# Reading a nanobody interface on an eL8-family protein

The surface this nanobody covers is mostly helical: a stretch rich in lysine and arginine near the target's N-terminus, and another near its C-terminus, with hydrophobic side chains among the charges. The target is a ribosomal protein eL8/eL30/eS12/Gadd45 domain-containing protein from an Oscillospiraceae bacterium.

Target sequence: MSRKIISALSLARRGGKLEMGFLASKTAVEKNRAKVIAVTSDISEGTLKKIKRVCLEGDVDIAYLPITKEDLEKQGMRSFVLCAICDDNFKNLLDKAMGEADIC

Starting nanobody, 113 residues: QVQLQESGGGLVQAGGSLRLSCAASGNTFSDYDMGWYRQAPGKEREFVAAILDVDIIFYADSVKGRFTISRDNAKNTVYLQMNSLKPEDTAVYYCASSQTDYWGQGTQVTVSS

Every structure and every shift in binding described here is computed; none is measured. Numbering runs sequentially along each chain and follows no antibody scheme.

At the start, the binder's CDR1 meets target R3 and S7, CDR2 reaches target K4 and the helix from N89 to E100, and CDR3 lies along target R14. Framework residues cover target L11, G15, K17 and F90. Each round changes the binder and compares the result with the working design, the best one so far.

## CDR1 and the tip of CDR2

Problem 1. Would the Y32G variant bind the target better or worse than the working design?

Solution. Neither; predicted binding is about the same. In CDR1, neither the tyrosine nor the glycine has a lasting contact with the target, so removing the ring appears to cost nothing. Y32 stays.

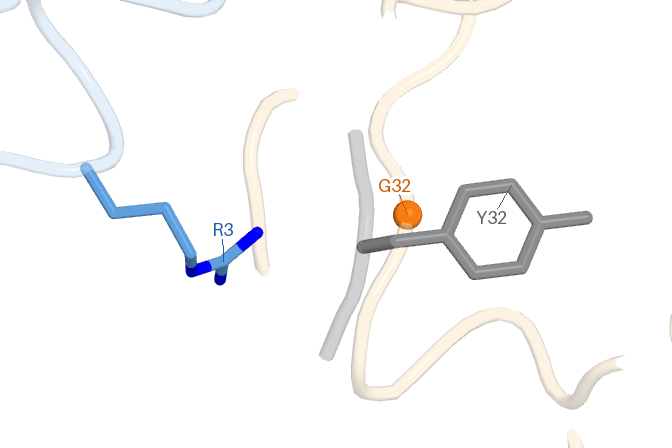
Y32G near target R3, with the old side chain in gray, the new one in orange and target residues in blue. Here and below, any dashes link polar atoms that lie close in one sampled model; a bond that most other predictions lack is treated as absent in the text.

Problem 2. Classify the joint effect of Y32W and D33Q on affinity: enhancing, neutral or detrimental?

Solution. Neutral, as modelled. W32 stays clear of the target. Q33 keeps the aspartate's hydrogen bond and packing with target S7 but, being uncharged, loses the salt bridge to R3. Binder S98 gains a hydrogen bond to S7, while F58 leaves target L93. Gains and losses may cancel, and neither change is kept.

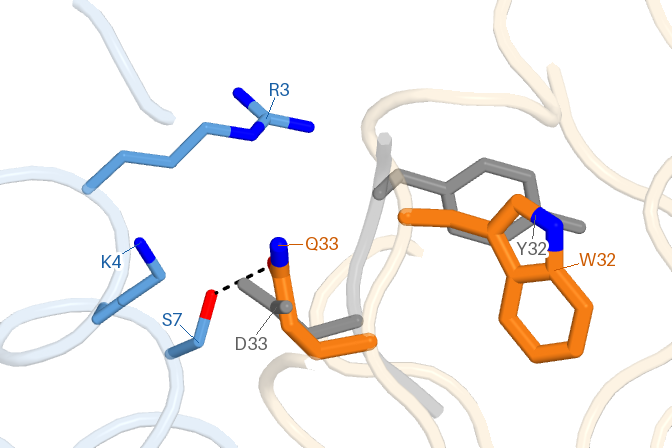
D33Q and Y32W with target R3, K4 and S7.

Problem 3. Does D55G make the association less stable?

Solution. Yes, it is predicted to become less stable. D55 in CDR2 forms a salt bridge with target K4, despite lying near the like charge of E100. Glycine engages neither. The binder shifts, giving up packing against target S7, N89 and L93 and bringing its K64 near the similarly charged target K96. Added loop flexibility may contribute. D55 stays.

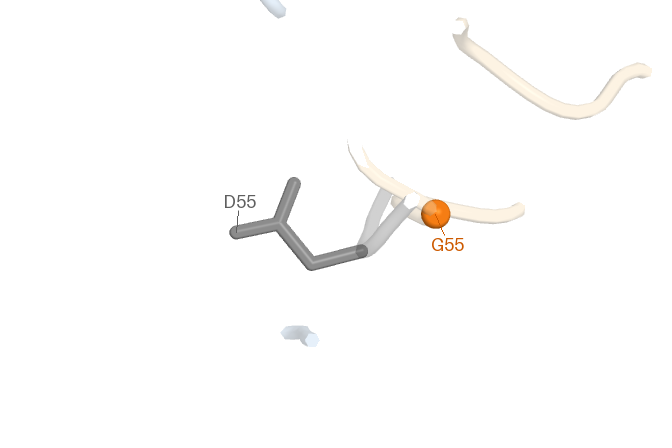
D55G, with the two versions of the binder overlaid.

Problem 4. Is binding enhanced by D55S together with D101V?

Solution. No, predicted binding is essentially unaltered. S55 gives up the K4 salt bridge but replaces the repulsion from target E100 with a hydrogen bond. In CDR3, position 101 only grazes target R14, as aspartate or valine. Set beside the glycine result, this suggests that a polar side chain at 55 may suffice without a charge. Neither change is kept.

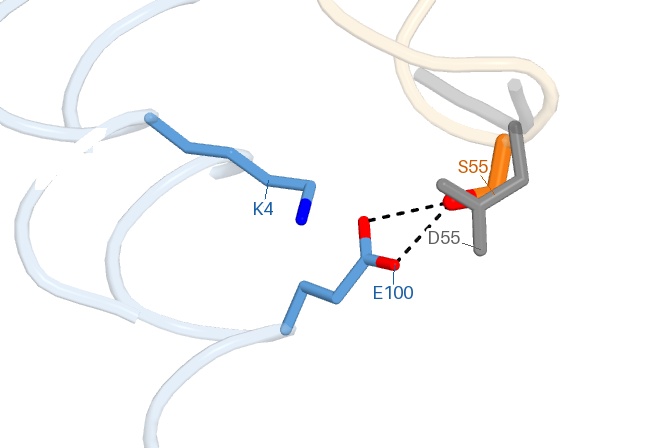
D55S with target K4 and E100.

## Opposite target L11 and K96

Problem 5. Predict the direction in which G35R shifts affinity.

Solution. Downward; affinity likely drops a great deal. G35, at the end of CDR1, lies just within reach of target L11. With arginine, no reliable arrangement of the complex emerges, so there are no new contacts to read. A long, charged side chain probably cannot fit against the target helix here. G35 stays.

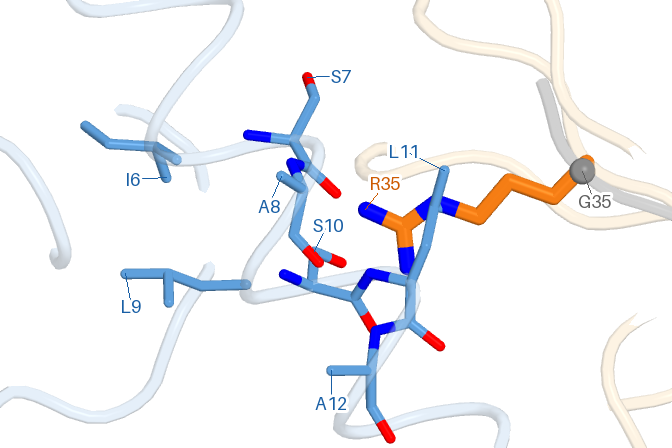
G35R laid onto the working design's pose, beside target residues I6 to A12.

Problem 6. Explain what G35P does to binding.

Solution. It is predicted to impair binding. Proline makes fuller contact with target L11 than glycine does, but the binder loses the salt bridge from E44 to target K17, the packing of F47 against N89 and the backbone hydrogen bond from I57 to K96. Even a compact ring may disturb how the binder sits. The change is dropped.

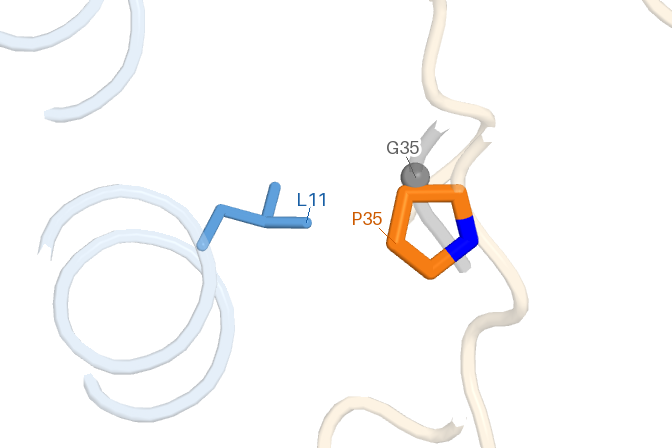
G35P with target L11.

Problem 7. Would a variant carrying Y32D and I57D bind better or worse than the working design?

Solution. Worse, by prediction. Y32 has no lasting target contact, while I57 in CDR2 hydrogen-bonds through its backbone to target K96. The variant's placement is too uncertain to interpret. Position 32 has tolerated other substitutions, which casts suspicion on I57D, but neither aspartate is tested alone. Both are dropped.

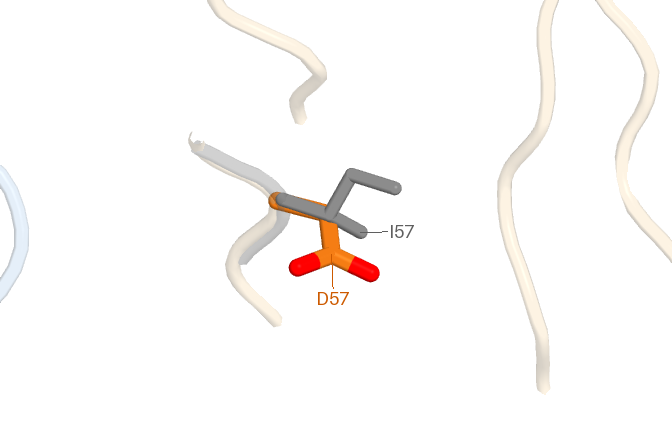
Close-up of I57D on the binder.

Problem 8. Classify the effect of G35I on affinity: enhancing, neutral or detrimental?

Solution. Detrimental, as computed. A hydrophobic side chain might seem a good partner for target L11, which glycine only brushes, yet the complex cannot be modelled with confidence. Arginine, proline and isoleucine differ in chemistry and all fare worse, suggesting that position 35 lacks room for them. Glycine stays.

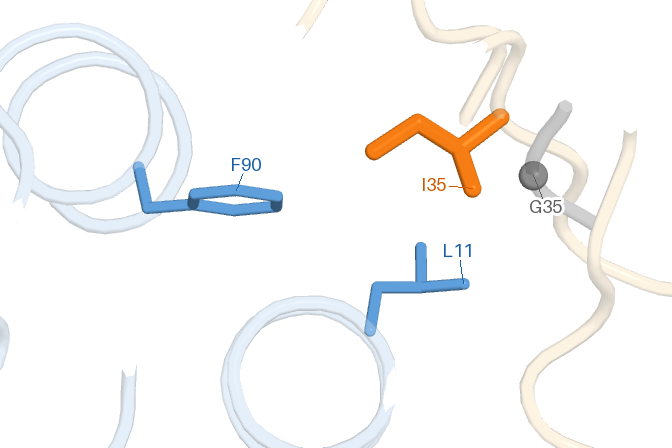
G35I with target L11 and F90.

## CDR3 and the helix from S7 to R14

Problem 9. Does S97T make the association less stable?

Solution. No, predicted stability is about the same. Serine and threonine both make a backbone hydrogen bond with target R14, and the extra methyl group finds no new partner. S97 stays.

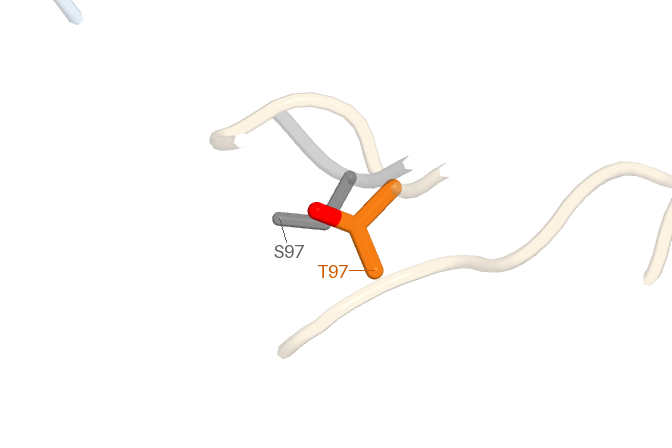
Close-up of S97T on the binder.

Problem 10. Is binding enhanced by T100S?

Solution. Yes, it is predicted to be enhanced. S100 keeps the backbone hydrogen bond with target R14 and loses threonine's additional hydrogen bond to that residue, while nearby binder S98 gains one to target S7. This exchange does not clearly explain the gain, though a smaller, unbranched residue may let CDR3 settle more comfortably. T100S enters the working design.

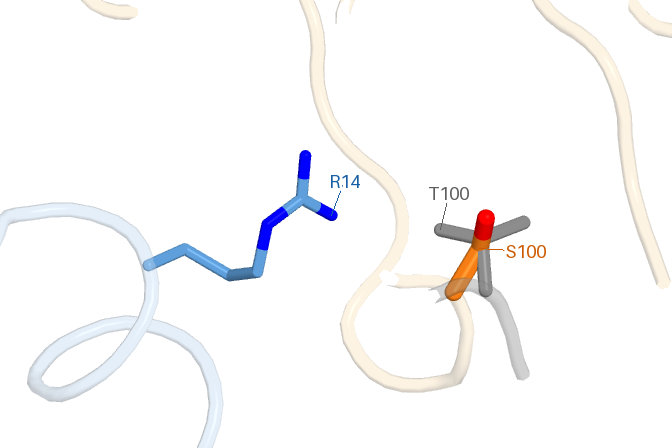
T100S with target R14.

Problem 11. Predict the direction in which I57L and S98A together shift affinity.

Solution. Upward; affinity likely rises. L57 loses the backbone hydrogen bond with target K96 and now only skims it. A98 gives up serine's hydrogen bond to target S7 but still rests against S7 and L11 and keeps its backbone bond with S10. Binder D101 gains a backbone hydrogen bond with R14, while D53 loses its salt bridge to K4. A methyl group may suit L11 better than a hydroxyl does, but the credit cannot be divided. Both changes are carried forward.

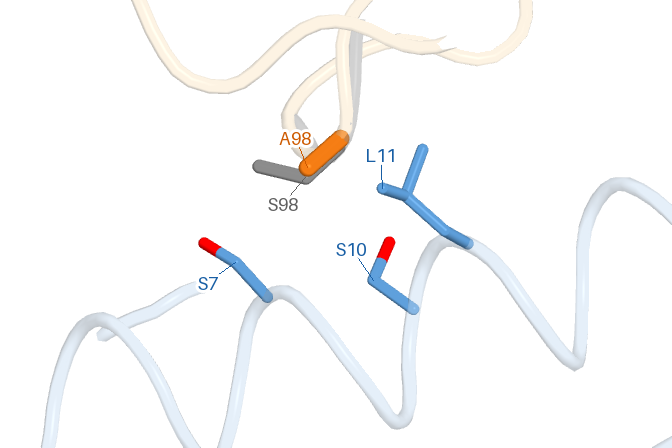
S98A with target S7, S10 and L11.

Problem 12. Explain what Y59F and A98V together do to binding.

Solution. They are predicted to impair it severely. F59 in CDR2 makes a backbone hydrogen bond with target N89, which tyrosine hardly reached. V98 still contacts target S7 and L11 but loses the backbone bond with S10. Binder F47 and A50 gain contact with L11, and L52 with S7, while Y37 loses its hydrogen bond to the L11 backbone and its contact with G15, and F47 leaves N89. The branched valine may push the helix out of register, although Y59F could share the blame. Both are dropped.

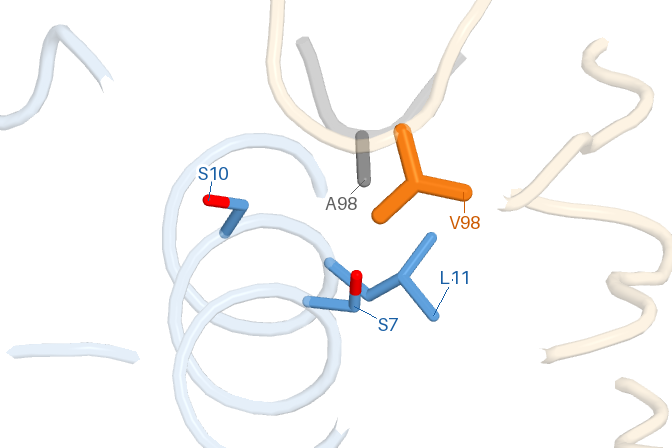
A98V with target S7, S10 and L11.

## CDR2 across the helices, and CDR3 at R14

Problem 13. Would the L52F variant bind better or worse than the working design?

Solution. Neither; the prediction is about the same. L52 lies against target K4 and L93. Phenylalanine keeps these and also reaches S7, A8 and L11, and binder D53 regains its salt bridge with K4. The broader contact brings no clear benefit, for reasons the contacts do not reveal. L52 stays.

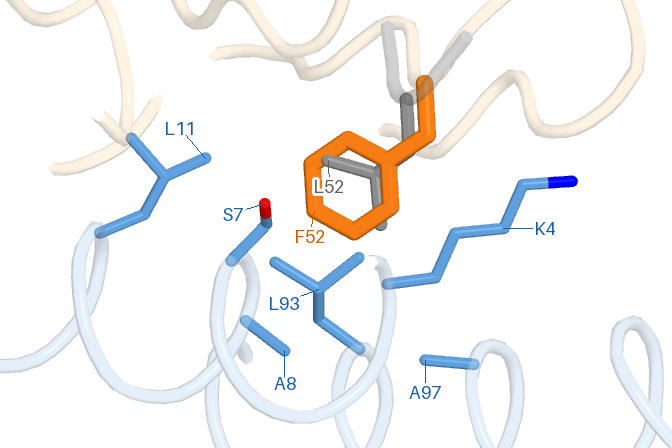
L52F with target K4, S7, A8, L11, L93 and A97.

Problem 14. Classify the effect of I56H on affinity: enhancing, neutral or detrimental?

Solution. Detrimental, by prediction. I56 nestles against target K96, A97 and E100. Histidine leaves them to touch and hydrogen-bond with K4, whose salt bridge passes from binder D55 to D53. The polar contact apparently cannot repay the lost packing on the C-terminal helix. The change is dropped.

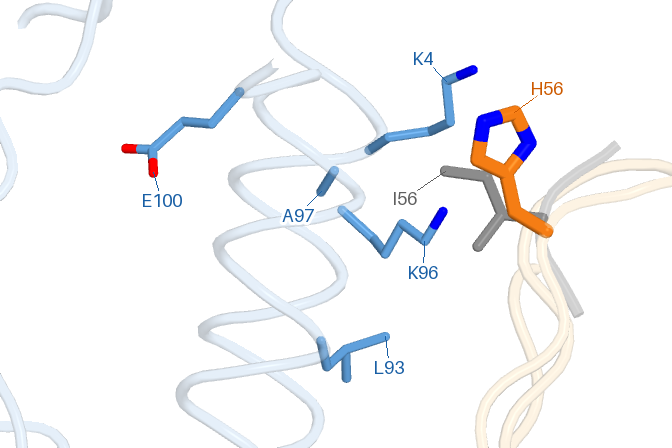
I56H with target K4, L93, K96, A97 and E100.

Problem 15. Does S100F make the association less stable?

Solution. Yes, it is expected to become less stable. F100 keeps the backbone hydrogen bond with target R14, but its ring gains no packing. Binder D101 trades its backbone bond with R14 for a salt bridge. With serine ahead of both threonine and phenylalanine, position 100 seems to prefer a small side chain. S100 stays.

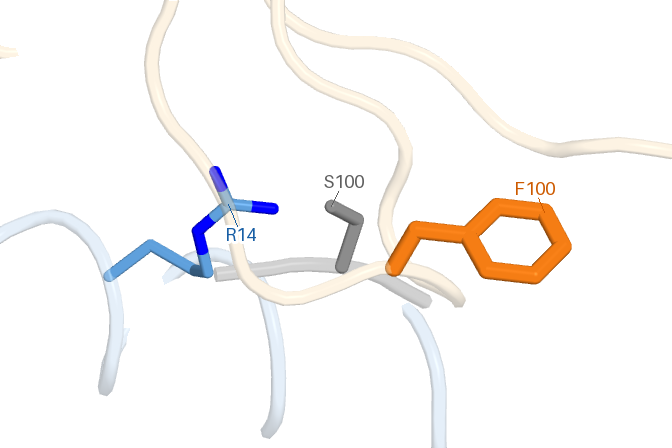
S100F with target R14.

Problem 16. Is binding enhanced by I56F?

Solution. Yes, modelled binding is enhanced. Phenylalanine keeps isoleucine's contacts with target K96, A97 and E100 and adds K4 and L93, spanning both helices. Binder L52 gains a backbone hydrogen bond with R3 and contact with S7, while F47 leaves N89. The K4 salt bridge moves from D55 to D53, as it does with histidine, so the likelier source of the gain is a nonpolar ring covering L93, A97 and the carbon chains of the charged residues. I56F is carried forward.

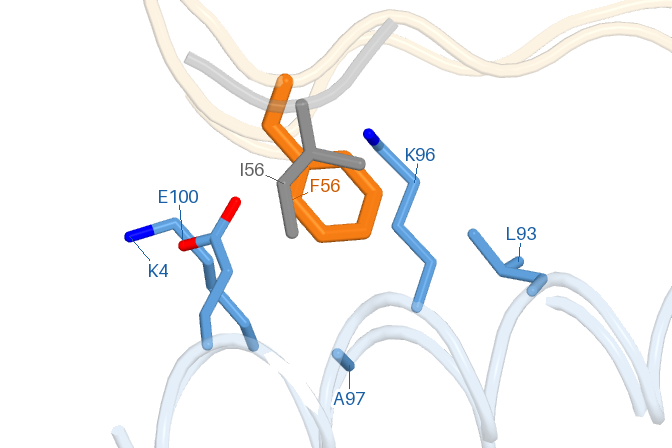
I56F with target K4, L93, K96, A97 and E100.

Problem 17. Predict the direction in which F58P shifts affinity.

Solution. Downward; affinity likely falls steeply. F58 in CDR2 lies across target N89, N92 and L93, whereas proline reaches only L93. Binder L52 also loses contact with K4, and D61 loses its backbone hydrogen bond with N89. Both the missing aromatic surface and proline's constraint on the backbone may contribute. F58 stays.

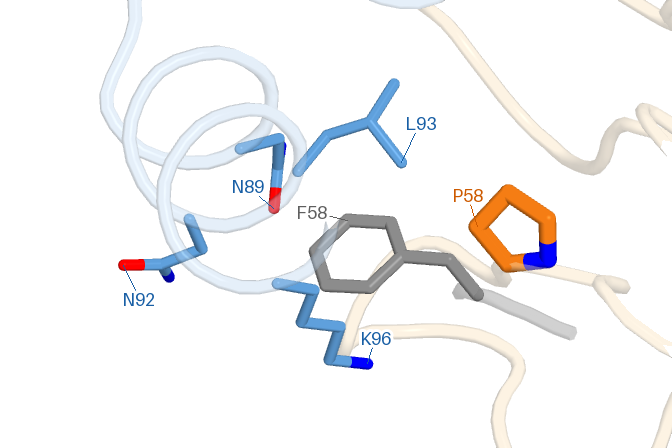
F58P with target N89, N92, L93 and K96.

## The whole interface

The best design carries I56F, I57L, S98A and T100S. It is predicted to bind far better than the starting nanobody, and its interface is modelled with confidence.

Final sequence: QVQLQESGGGLVQAGGSLRLSCAASGNTFSDYDMGWYRQAPGKEREFVAAILDVDFLFYADSVKGRFTISRDNAKNTVYLQMNSLKPEDTAVYYCASAQSDYWGQGTQVTVSS

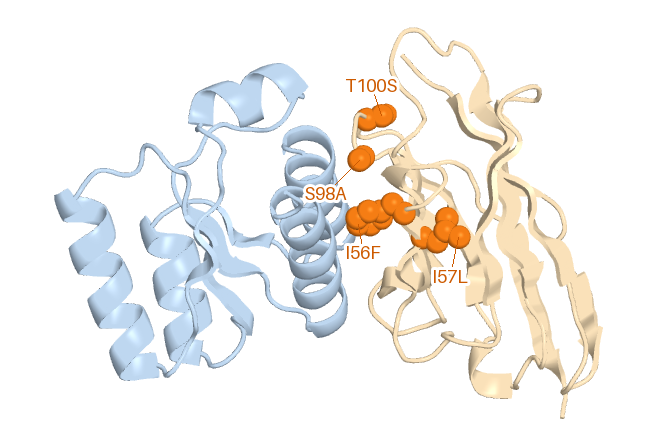
The final complex, with the target in pale blue, the binder in pale orange and the side chains that differ from the start as orange spheres.

The predictions favor broad nonpolar cover on the target's C-terminal helix: binder F56 reaching from L93, K96, A97 and E100 across to K4, and F58 over N89, N92 and L93. Against the N-terminal helix they favor small residues: glycine at 35, serine at 100 and, on evidence from paired changes, alanine at 98. These accompany backbone hydrogen bonds between CDR3 and target R14, with binder Y37 and W103 packed alongside.

Acidic binder residues complement the basic rim, with D33 at target R3, D53 at K4, D101 at R13 and E44 at K17, although individual salt bridges appear exchangeable. Position 55 seems to need a polar side chain, and position 32 offers no contact.

The predictions argue against filling position 35, adding bulk at 100, or placing glycine at 55, histidine at 56 or proline at 58. Valine at 98 and aspartate at 57 are also suspect, though neither is tested alone.